# Fitting a nanobody to a Streptomyces NUDIX hydrolase

The target, a NUDIX hydrolase from Streptomyces: MAAAVVLNDRDEVLLMWRHRFATDTWNWEIPSGIVEDGESLTAAAREVLEETGYQVKAAALRPLAYNQLIGGMCNAEHTVFLARDAVRIAEPTDTHEADRIGWFPLDGVQQMIDDRQIVAGVAVTGLLQLLARH

The starting nanobody: QVQLVESGGGLVQAGGSLRLSCAASGFTGEIIQYWWYRQAPGKEREWVAAIDSDDGETWYADSVKGRFTISRDNAKNTVYLQMNSLKPEDTAVYYCNVYELGEEDRVEMYWGQGTQVTVSA

The two are predicted to dock like this:
Amino acid sequence: MAAAVVLNDRDEVLLMWRHRFATDTWNWEIPSGIVEDGESLTAAAREVLEETGYQVKAAALRPLAYNQLIGGMCNAEHTVFLARDAVRIAEPTDTHEADRIGWFPLDGVQQMIDDRQIVAGVAVTGLLQLLARH
Amino acid sequence: QVQLVESGGGLVQAGGSLRLSCAASGFTGEIIQYWWYRQAPGKEREWVAAIDSDDGETWYADSVKGRFTISRDNAKNTVYLQMNSLKPEDTAVYYCNVYELGEEDRVEMYWGQGTQVTVSA
């Protein structure tokens, strides 16, 4: 899985309101999707565009976080990139999984995590790593 | 500028009902979601219910499904929580949380000060 924390010049992050059918829950998440072999940068940039309508340059993505969800039991890997300079160029094309998108102040993100408004592991990991470096 | 005014809390016997309200004012953007949270003494804050402002779709925590009903009145920028079949475990401070969508897709969130609900055996 490849994902992106998209950060703008106002210190806001791009989140999507997403339903998780397995748990019947809604939460705010970062753009993410399944990676074809060897293309995690391109996959992350593509998922941002498809899910939010914002374009980011794949070549400008920078590594932010990497984790293995169930080390020793299965090979579930998550790669999270930091993206900047996103430009809205279209309406989202994959709206089935997300109802709304918006820019959220970074200084409110810790509270959102504490209040379980952000619960997806890839989102919590990427956003907390950004908060730690910022 | 932005104000959230919660009301309707109080003391009630187990099995009783209460209706909470949260009136929102001072917004310059569009309210997109209303949430109710609660926090019991010594526990973490937990979500209770949420409603989408536009289509009225609702979500509930498992602990309150079938007993609580969230609703909204967009003309008054007000969210309600009808709480029926109350149990002592529902005793908590109940908080209103509101998301505003502004210009350039910017989102702000706001919290009310909370209203106490106490359910006696």

The site includes the target's tryptophans W17, W26 and W28, a strand spanning I101 to P105, and a patch around M112, D115 and Q117. The target's R10, R88 and R100 add positive charge.

Both chains are numbered sequentially, without an antibody scheme, and residues belong to the nanobody unless marked as the target's. All structures and binding changes here are computed from modelled interfaces rather than measured. Each mutant is compared with its parent, the best design so far.

## CDR3 along the target strand

Problem: R106 lies against target R10, despite their like charges, and forms a salt bridge with target E12. What does R106Y do?

Solution: Predicted binding is greatly reduced, and the parent stays. The mutant cannot be placed reliably, so its contacts are unknown. Losing the positive charge near target E12 may contribute.

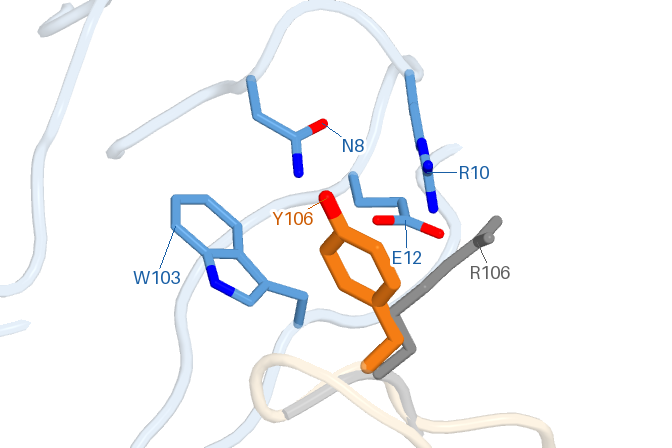
R106Y is shown with the old side chain gray, the new one orange, and target residues including R10 and E12 blue. Dashes in these pictures mark polar contacts in a single prediction; the text counts only contacts that most of the models share.

Problem: D54 grazes target R100, R106 pairs with target E12, and V107 rests on target G102 and F104 while bonding to the backbone of target W103. How do D54N, R106S and V107I fare together?

Solution: They are predicted to impair binding and are dropped. Again the binding position is uncertain. Both mutants so far remove R106, which is suggestive, although this one does not isolate it.

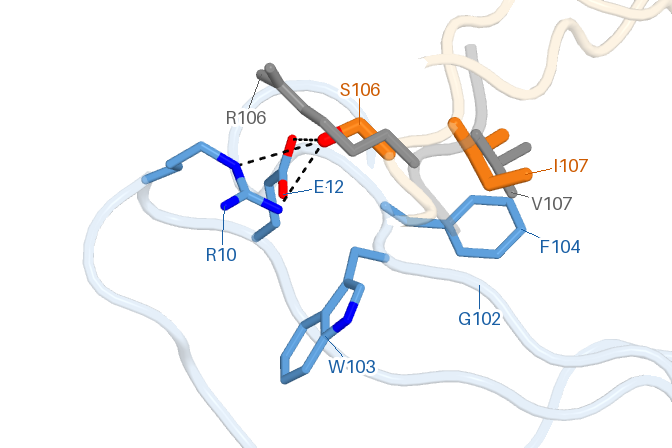
V107I and R106S appear with target R10, E12, G102, W103 and F104.

## The tryptophan patch and its charged rim

Problem: Q33 in CDR1 contacts target W17 and W28. What follows from Q33N, which shortens the side chain by one carbon?

Solution: Predicted binding is greatly improved, and this mutant becomes the parent. N33 keeps only target W17, while Y99 gains contact with target W28 and D52 gains a hydrogen bond to target W17. The shorter amide probably lets its neighbours settle against the rings.

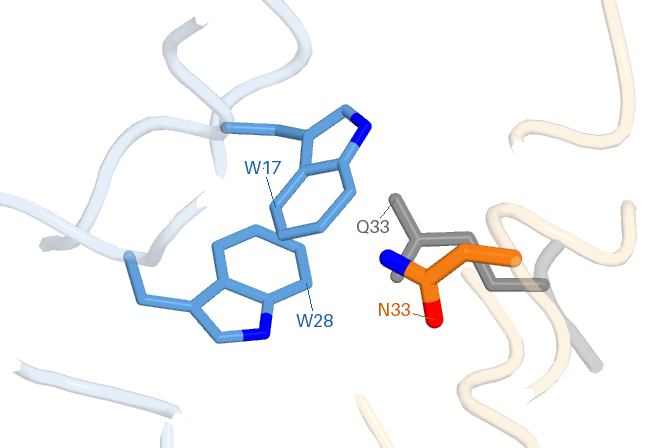
Q33N is shown beside target W17 and W28.

Problem: D55 in CDR2 only brushes target W26 and E97. Does removing its side chain with D55G matter?

Solution: The change is predicted to impair binding and is not kept. G55 has no stable contact, and D52 loses its hydrogen bond to target W17. Glycine may leave the loop too flexible to hold D52 in place.

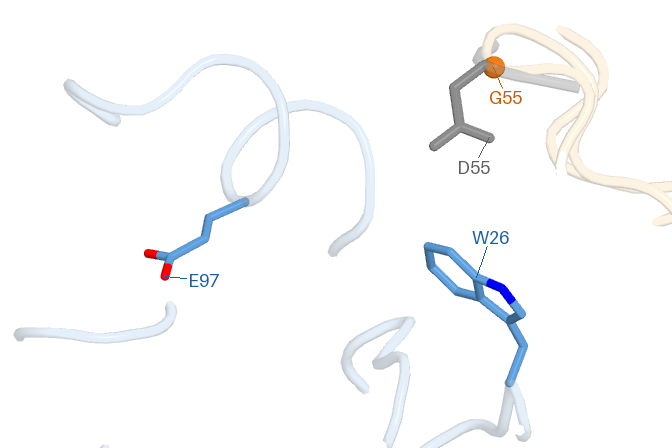
D55G is shown near target W26 and E97.

Problem: E104 in CDR3 forms a salt bridge with target R10. What happens when E104K reverses its charge?

Solution: Predicted binding is reduced, so the parent stands. K104 merely skims target W103. The cost could come from the missing bridge or from placing a positive charge near target R10.

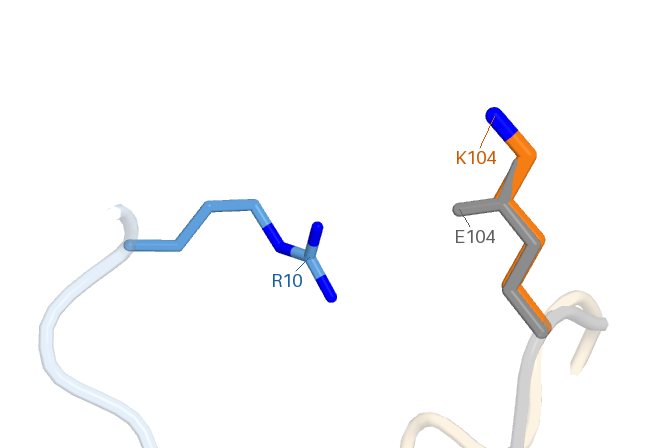
E104K is shown with target R10.

Problem: D55 still sits at the fringe of target W26 and E97. How does D55S fare?

Solution: It is predicted to improve binding and is carried forward. S55 only grazes target W26, but D52 now rests on that ring and E57 hydrogen-bonds to target H19. Serine may remove a charge near target E97 without loosening the loop as glycine could. The E104 bridge to target R10 disappears, so it seems dispensable.

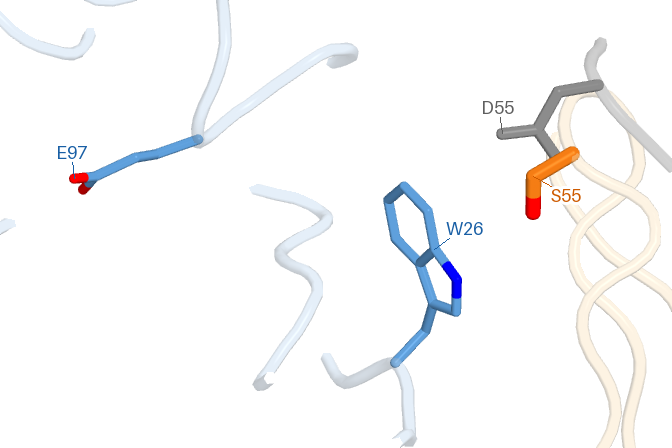
D55S is shown near target W26 and E97.

## The centre of the interface

Problem: N33 touches target W17, and D52 contacts target W17 and W26. Y99 lies against target W28, F104 and M112 and hydrogen-bonds to target Q117. What do N33D, D52L and Y99R do together?

Solution: Predicted binding falls sharply, and the set is dropped. No dependable model of the complex emerges. Burying new charges among aromatic rings and removing a hydrogen-bonding group are plausible costs that cannot be separated.

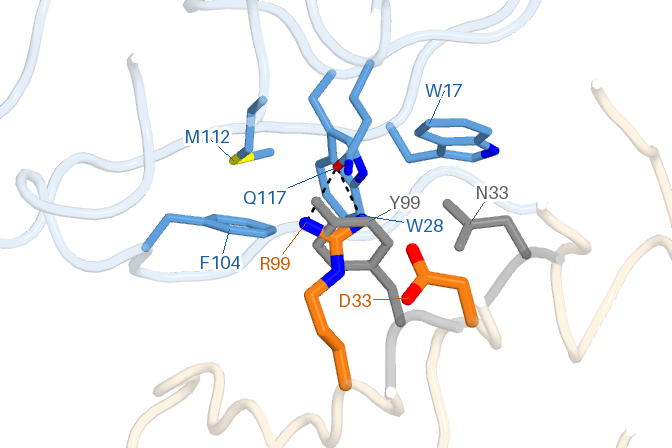
Y99R and N33D appear among target W17, W28, F104, M112 and Q117.

Problem: I32 in CDR1 nestles against target W17, W28 and R100. What is the effect of trimming it with I32V?

Solution: Predicted binding is essentially unchanged, and the parent keeps I32. Valine, also branched next to the backbone, reaches the same residues. Small CDR3 shifts may cancel out: L101 gains target R100 and D105 gains target I101, while V107 loses its backbone bond to target W103.

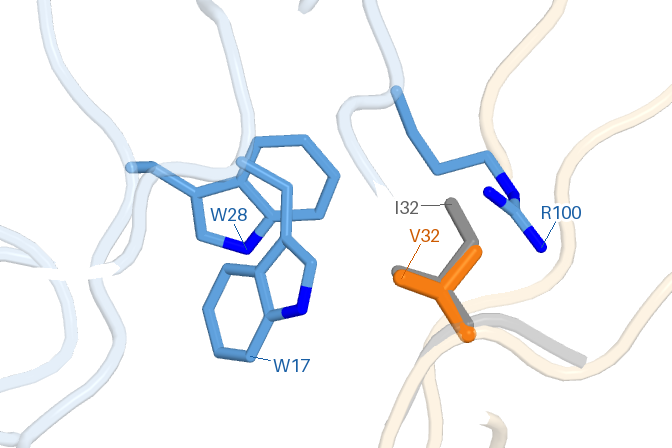
I32V is shown against target W17, W28 and R100.

Problem: I32 contacts target W17, W28 and R100, W35 covers target W17 and Q117, and S55 brushes target W26. What comes of I32M, W35S and S55V?

Solution: The combination is predicted to impair binding severely and is discarded. M32 retains target W28 and R100, while S35 and V55 make no lasting contact. Target W17 loses its packing with positions 32 and 35 and its bond to D52, and Y37 lets go of target D115. These losses apparently outweigh new salt bridges from K65 to target D24 and E104 to target R10.

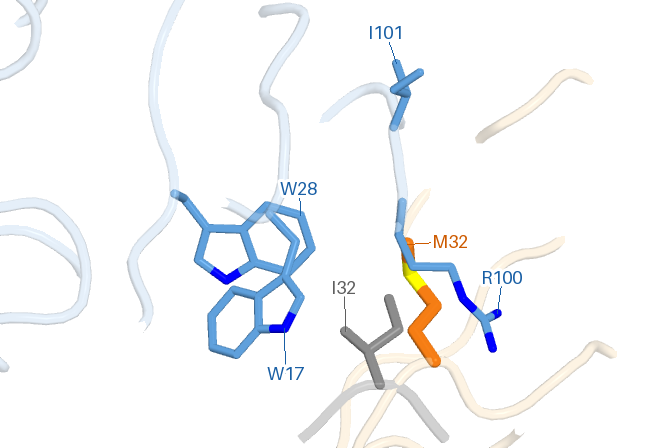
I32M is shown with target W17, W28, R100 and I101.

Problem: N33 touches target W17, W59 lies across target W17, T25 and W26, and L101 grazes target I101. How do N33F, W59F and L101I fare?

Solution: Predicted binding is much reduced, leaving the parent in place. F33 contacts target W17 and W28, F59 loses target T25, and the new isoleucine stays peripheral. I32 loses both of its tryptophan contacts, and E30 its salt bridge to target R100. Crowding by F33 is one possible cause.

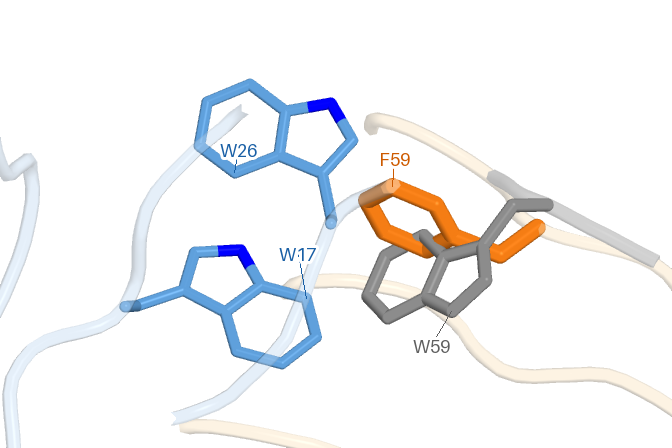
W59F is shown beside target W17 and W26, with the old binder laid onto the new pose.

Problem: N33 contacts target W17. With S55 now present, what does restoring glutamine through N33Q do?

Solution: It is predicted to impair binding greatly, so N33 stays. Q33 reaches target W28 again, but I32 and D52 lose their contacts with target W17, and E30 its bridge to target R100. This single change supports the idea that a longer residue here displaces its neighbours.

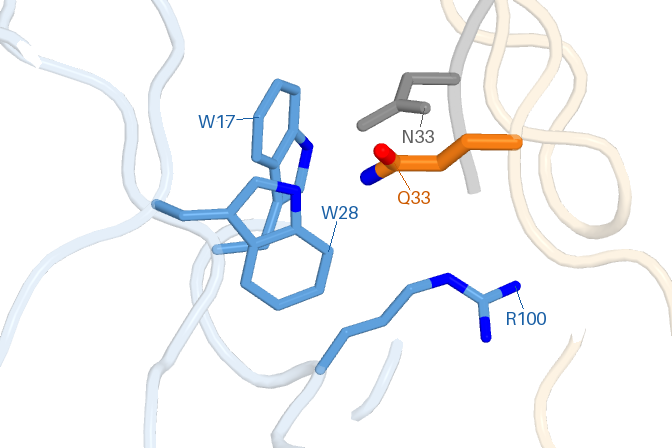
N33Q is shown with target W17, W28 and R100.

## The CDR2 and CDR3 flanks

Problem: D52 hydrogen-bonds to target W17 and rests on target W26, which S55 brushes. E57 bonds to target H19 and W26, close to the like charge of target D24. What do D52S, S55T and E57F do?

Solution: Predicted binding is reduced, and none is kept. S52 preserves the bond to target W17 but leaves target W26, and T55 has no stable partner. F57 lies against target H19, D24 and W26. The new packing may not repay what is lost, but no single change can be blamed.

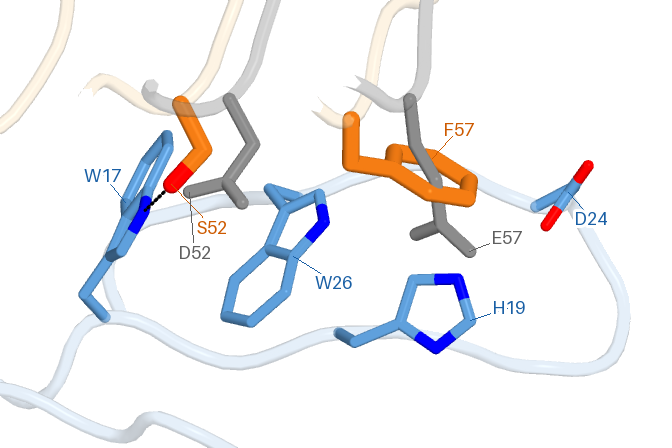
E57F and D52S appear with target W17, H19, D24 and W26.

Problem: In this parent D54 forms a salt bridge with target R100, while S55 and L101 skim target W26 and I101, respectively. What follows from D54I, S55V and L101V?

Solution: Together they are predicted to impair binding and are set aside. I54 contacts target R100, V55 contacts target E97, and V101 remains marginal. D52 loses target W17 and W26, and E57 its bond to target H19, suggesting that the hydrophobic replacements shift CDR2.

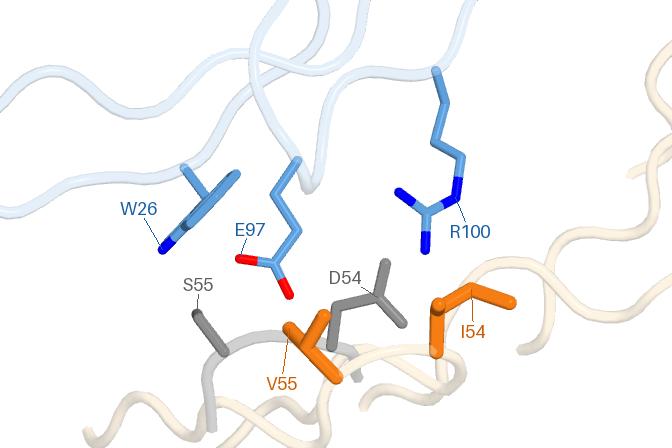
D54I and S55V appear with target W26, E97 and R100.

Problem: D105 forms a hydrogen bond with target Y54, a salt bridge with target R88 and a backbone bond with target W103. What does lengthening it with D105E do?

Solution: Predicted binding stays about level, and D105 is retained. Glutamate makes the same interactions, so the acidic group seems to fit at either length.

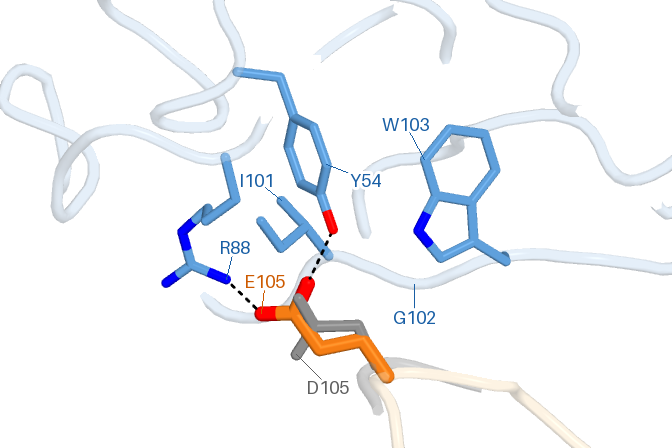
D105E is shown with target residues including Y54, R88 and W103.

Problem: D54 pairs with target R100. What is the effect of D54G alone?

Solution: Predicted binding is about the same, and the parent remains. G54 has no persistent contact. The bridge probably contributes little, as is common for charge pairs exposed to water.

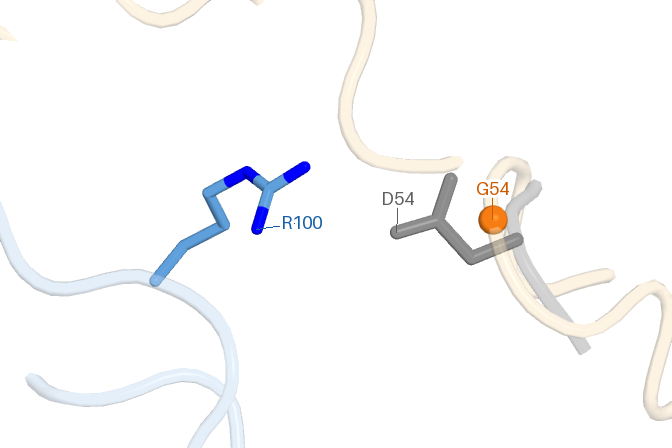
D54G is shown beside target R100.

Problem: E57 bonds to target H19 and W26 near target D24, E104 grazes target W103, and E108 has no regular partner. How do E57G, E104G and E108K fare?

Solution: The trio is predicted to improve binding and gives the new parent. G57 and K108 make no lasting contact, and G104 still only grazes target W103, so new contacts do not explain the gain. Less repulsion from target D24 or a less negative overall charge might, but the credit belongs to the set.

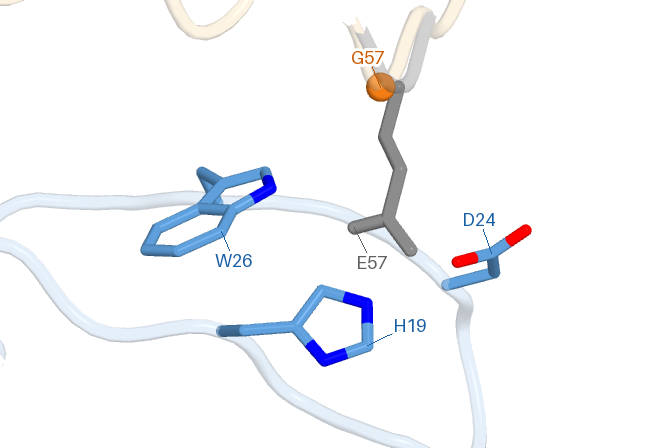
E57G is shown with target H19, D24 and W26.

## Around target R100

Problem: D54 has no stable contact in this parent. What does D54S do?

Solution: It leaves predicted binding essentially unchanged and is not adopted. S54 just reaches target R100, consistent with a peripheral position that tolerates small residues.

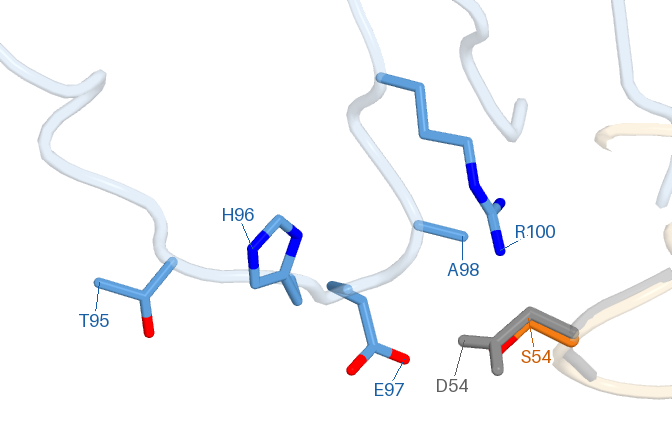
D54S is shown near target residues including E97 and R100.

Problem: I32 sits against target W17, W28 and R100. What happens when I32L moves the side chain's branch point?

Solution: Predicted binding is reduced, and I32 stays. Leucine keeps target W28 and R100 but loses target W17, as methionine does. Since valine holds that contact, branching next to the backbone seems to matter more than size.

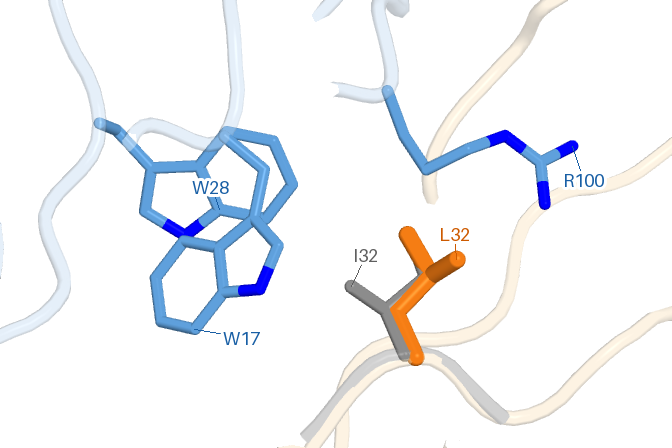
I32L is shown against target W17, W28 and R100.

## The interface as a whole

The best design carries Q33N, D55S, E57G, E104G and E108K: QVQLVESGGGLVQAGGSLRLSCAASGFTGEIINYWWYRQAPGKEREWVAAIDSDSGGTWYADSVKGRFTISRDNAKNTVYLQMNSLKPEDTAVYYCNVYELGEGDRVKMYWGQGTQVTVSA

Its interface is modelled with confidence, and its predicted binding is greatly improved over the start.

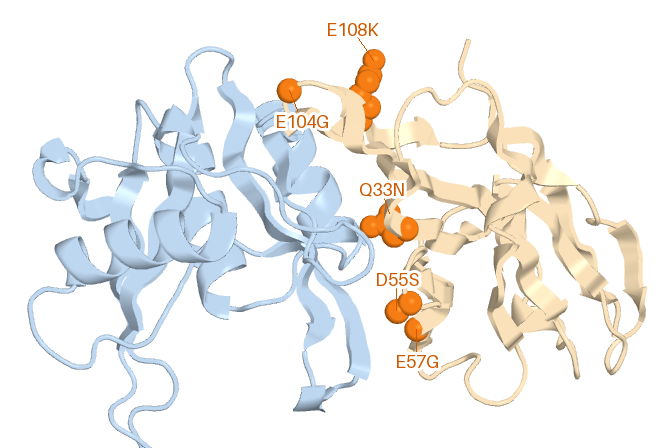
The final complex has the target in pale blue and the nanobody in pale orange, with side chains that differ from the start as orange spheres.

The predictions favor a close fit around target W17 and its neighbouring tryptophans. That means a short asparagine at position 33 and isoleucine or valine at 32. W35, D52 and W59 complete this patch, while Y99 spans target W28, F104 and M112 and joins Y37 and N97 in hydrogen bonding to target Q117. E30 and R45 pair with target R100 and D115, respectively. None of these supporting residues is tested alone.

Along the target strand, the predictions favor keeping R106 and accept either acid at 105, facing target Y54 and R88. Positions 105 and 107 bond to the backbone of target W103, with V107 providing hydrophobic contact. At the rim, they favor a small polar serine at 55 and the combined replacement of the glutamates at 57, 104 and 108, while 54 accepts aspartate, glycine or serine.

The changes to avoid, by these predictions, are glutamine at 33, leucine at 32, glycine at 55, lysine at 104 and tyrosine at 106. More broadly, they disfavor gaining peripheral contacts at the expense of the packing and hydrogen bonding around target W17.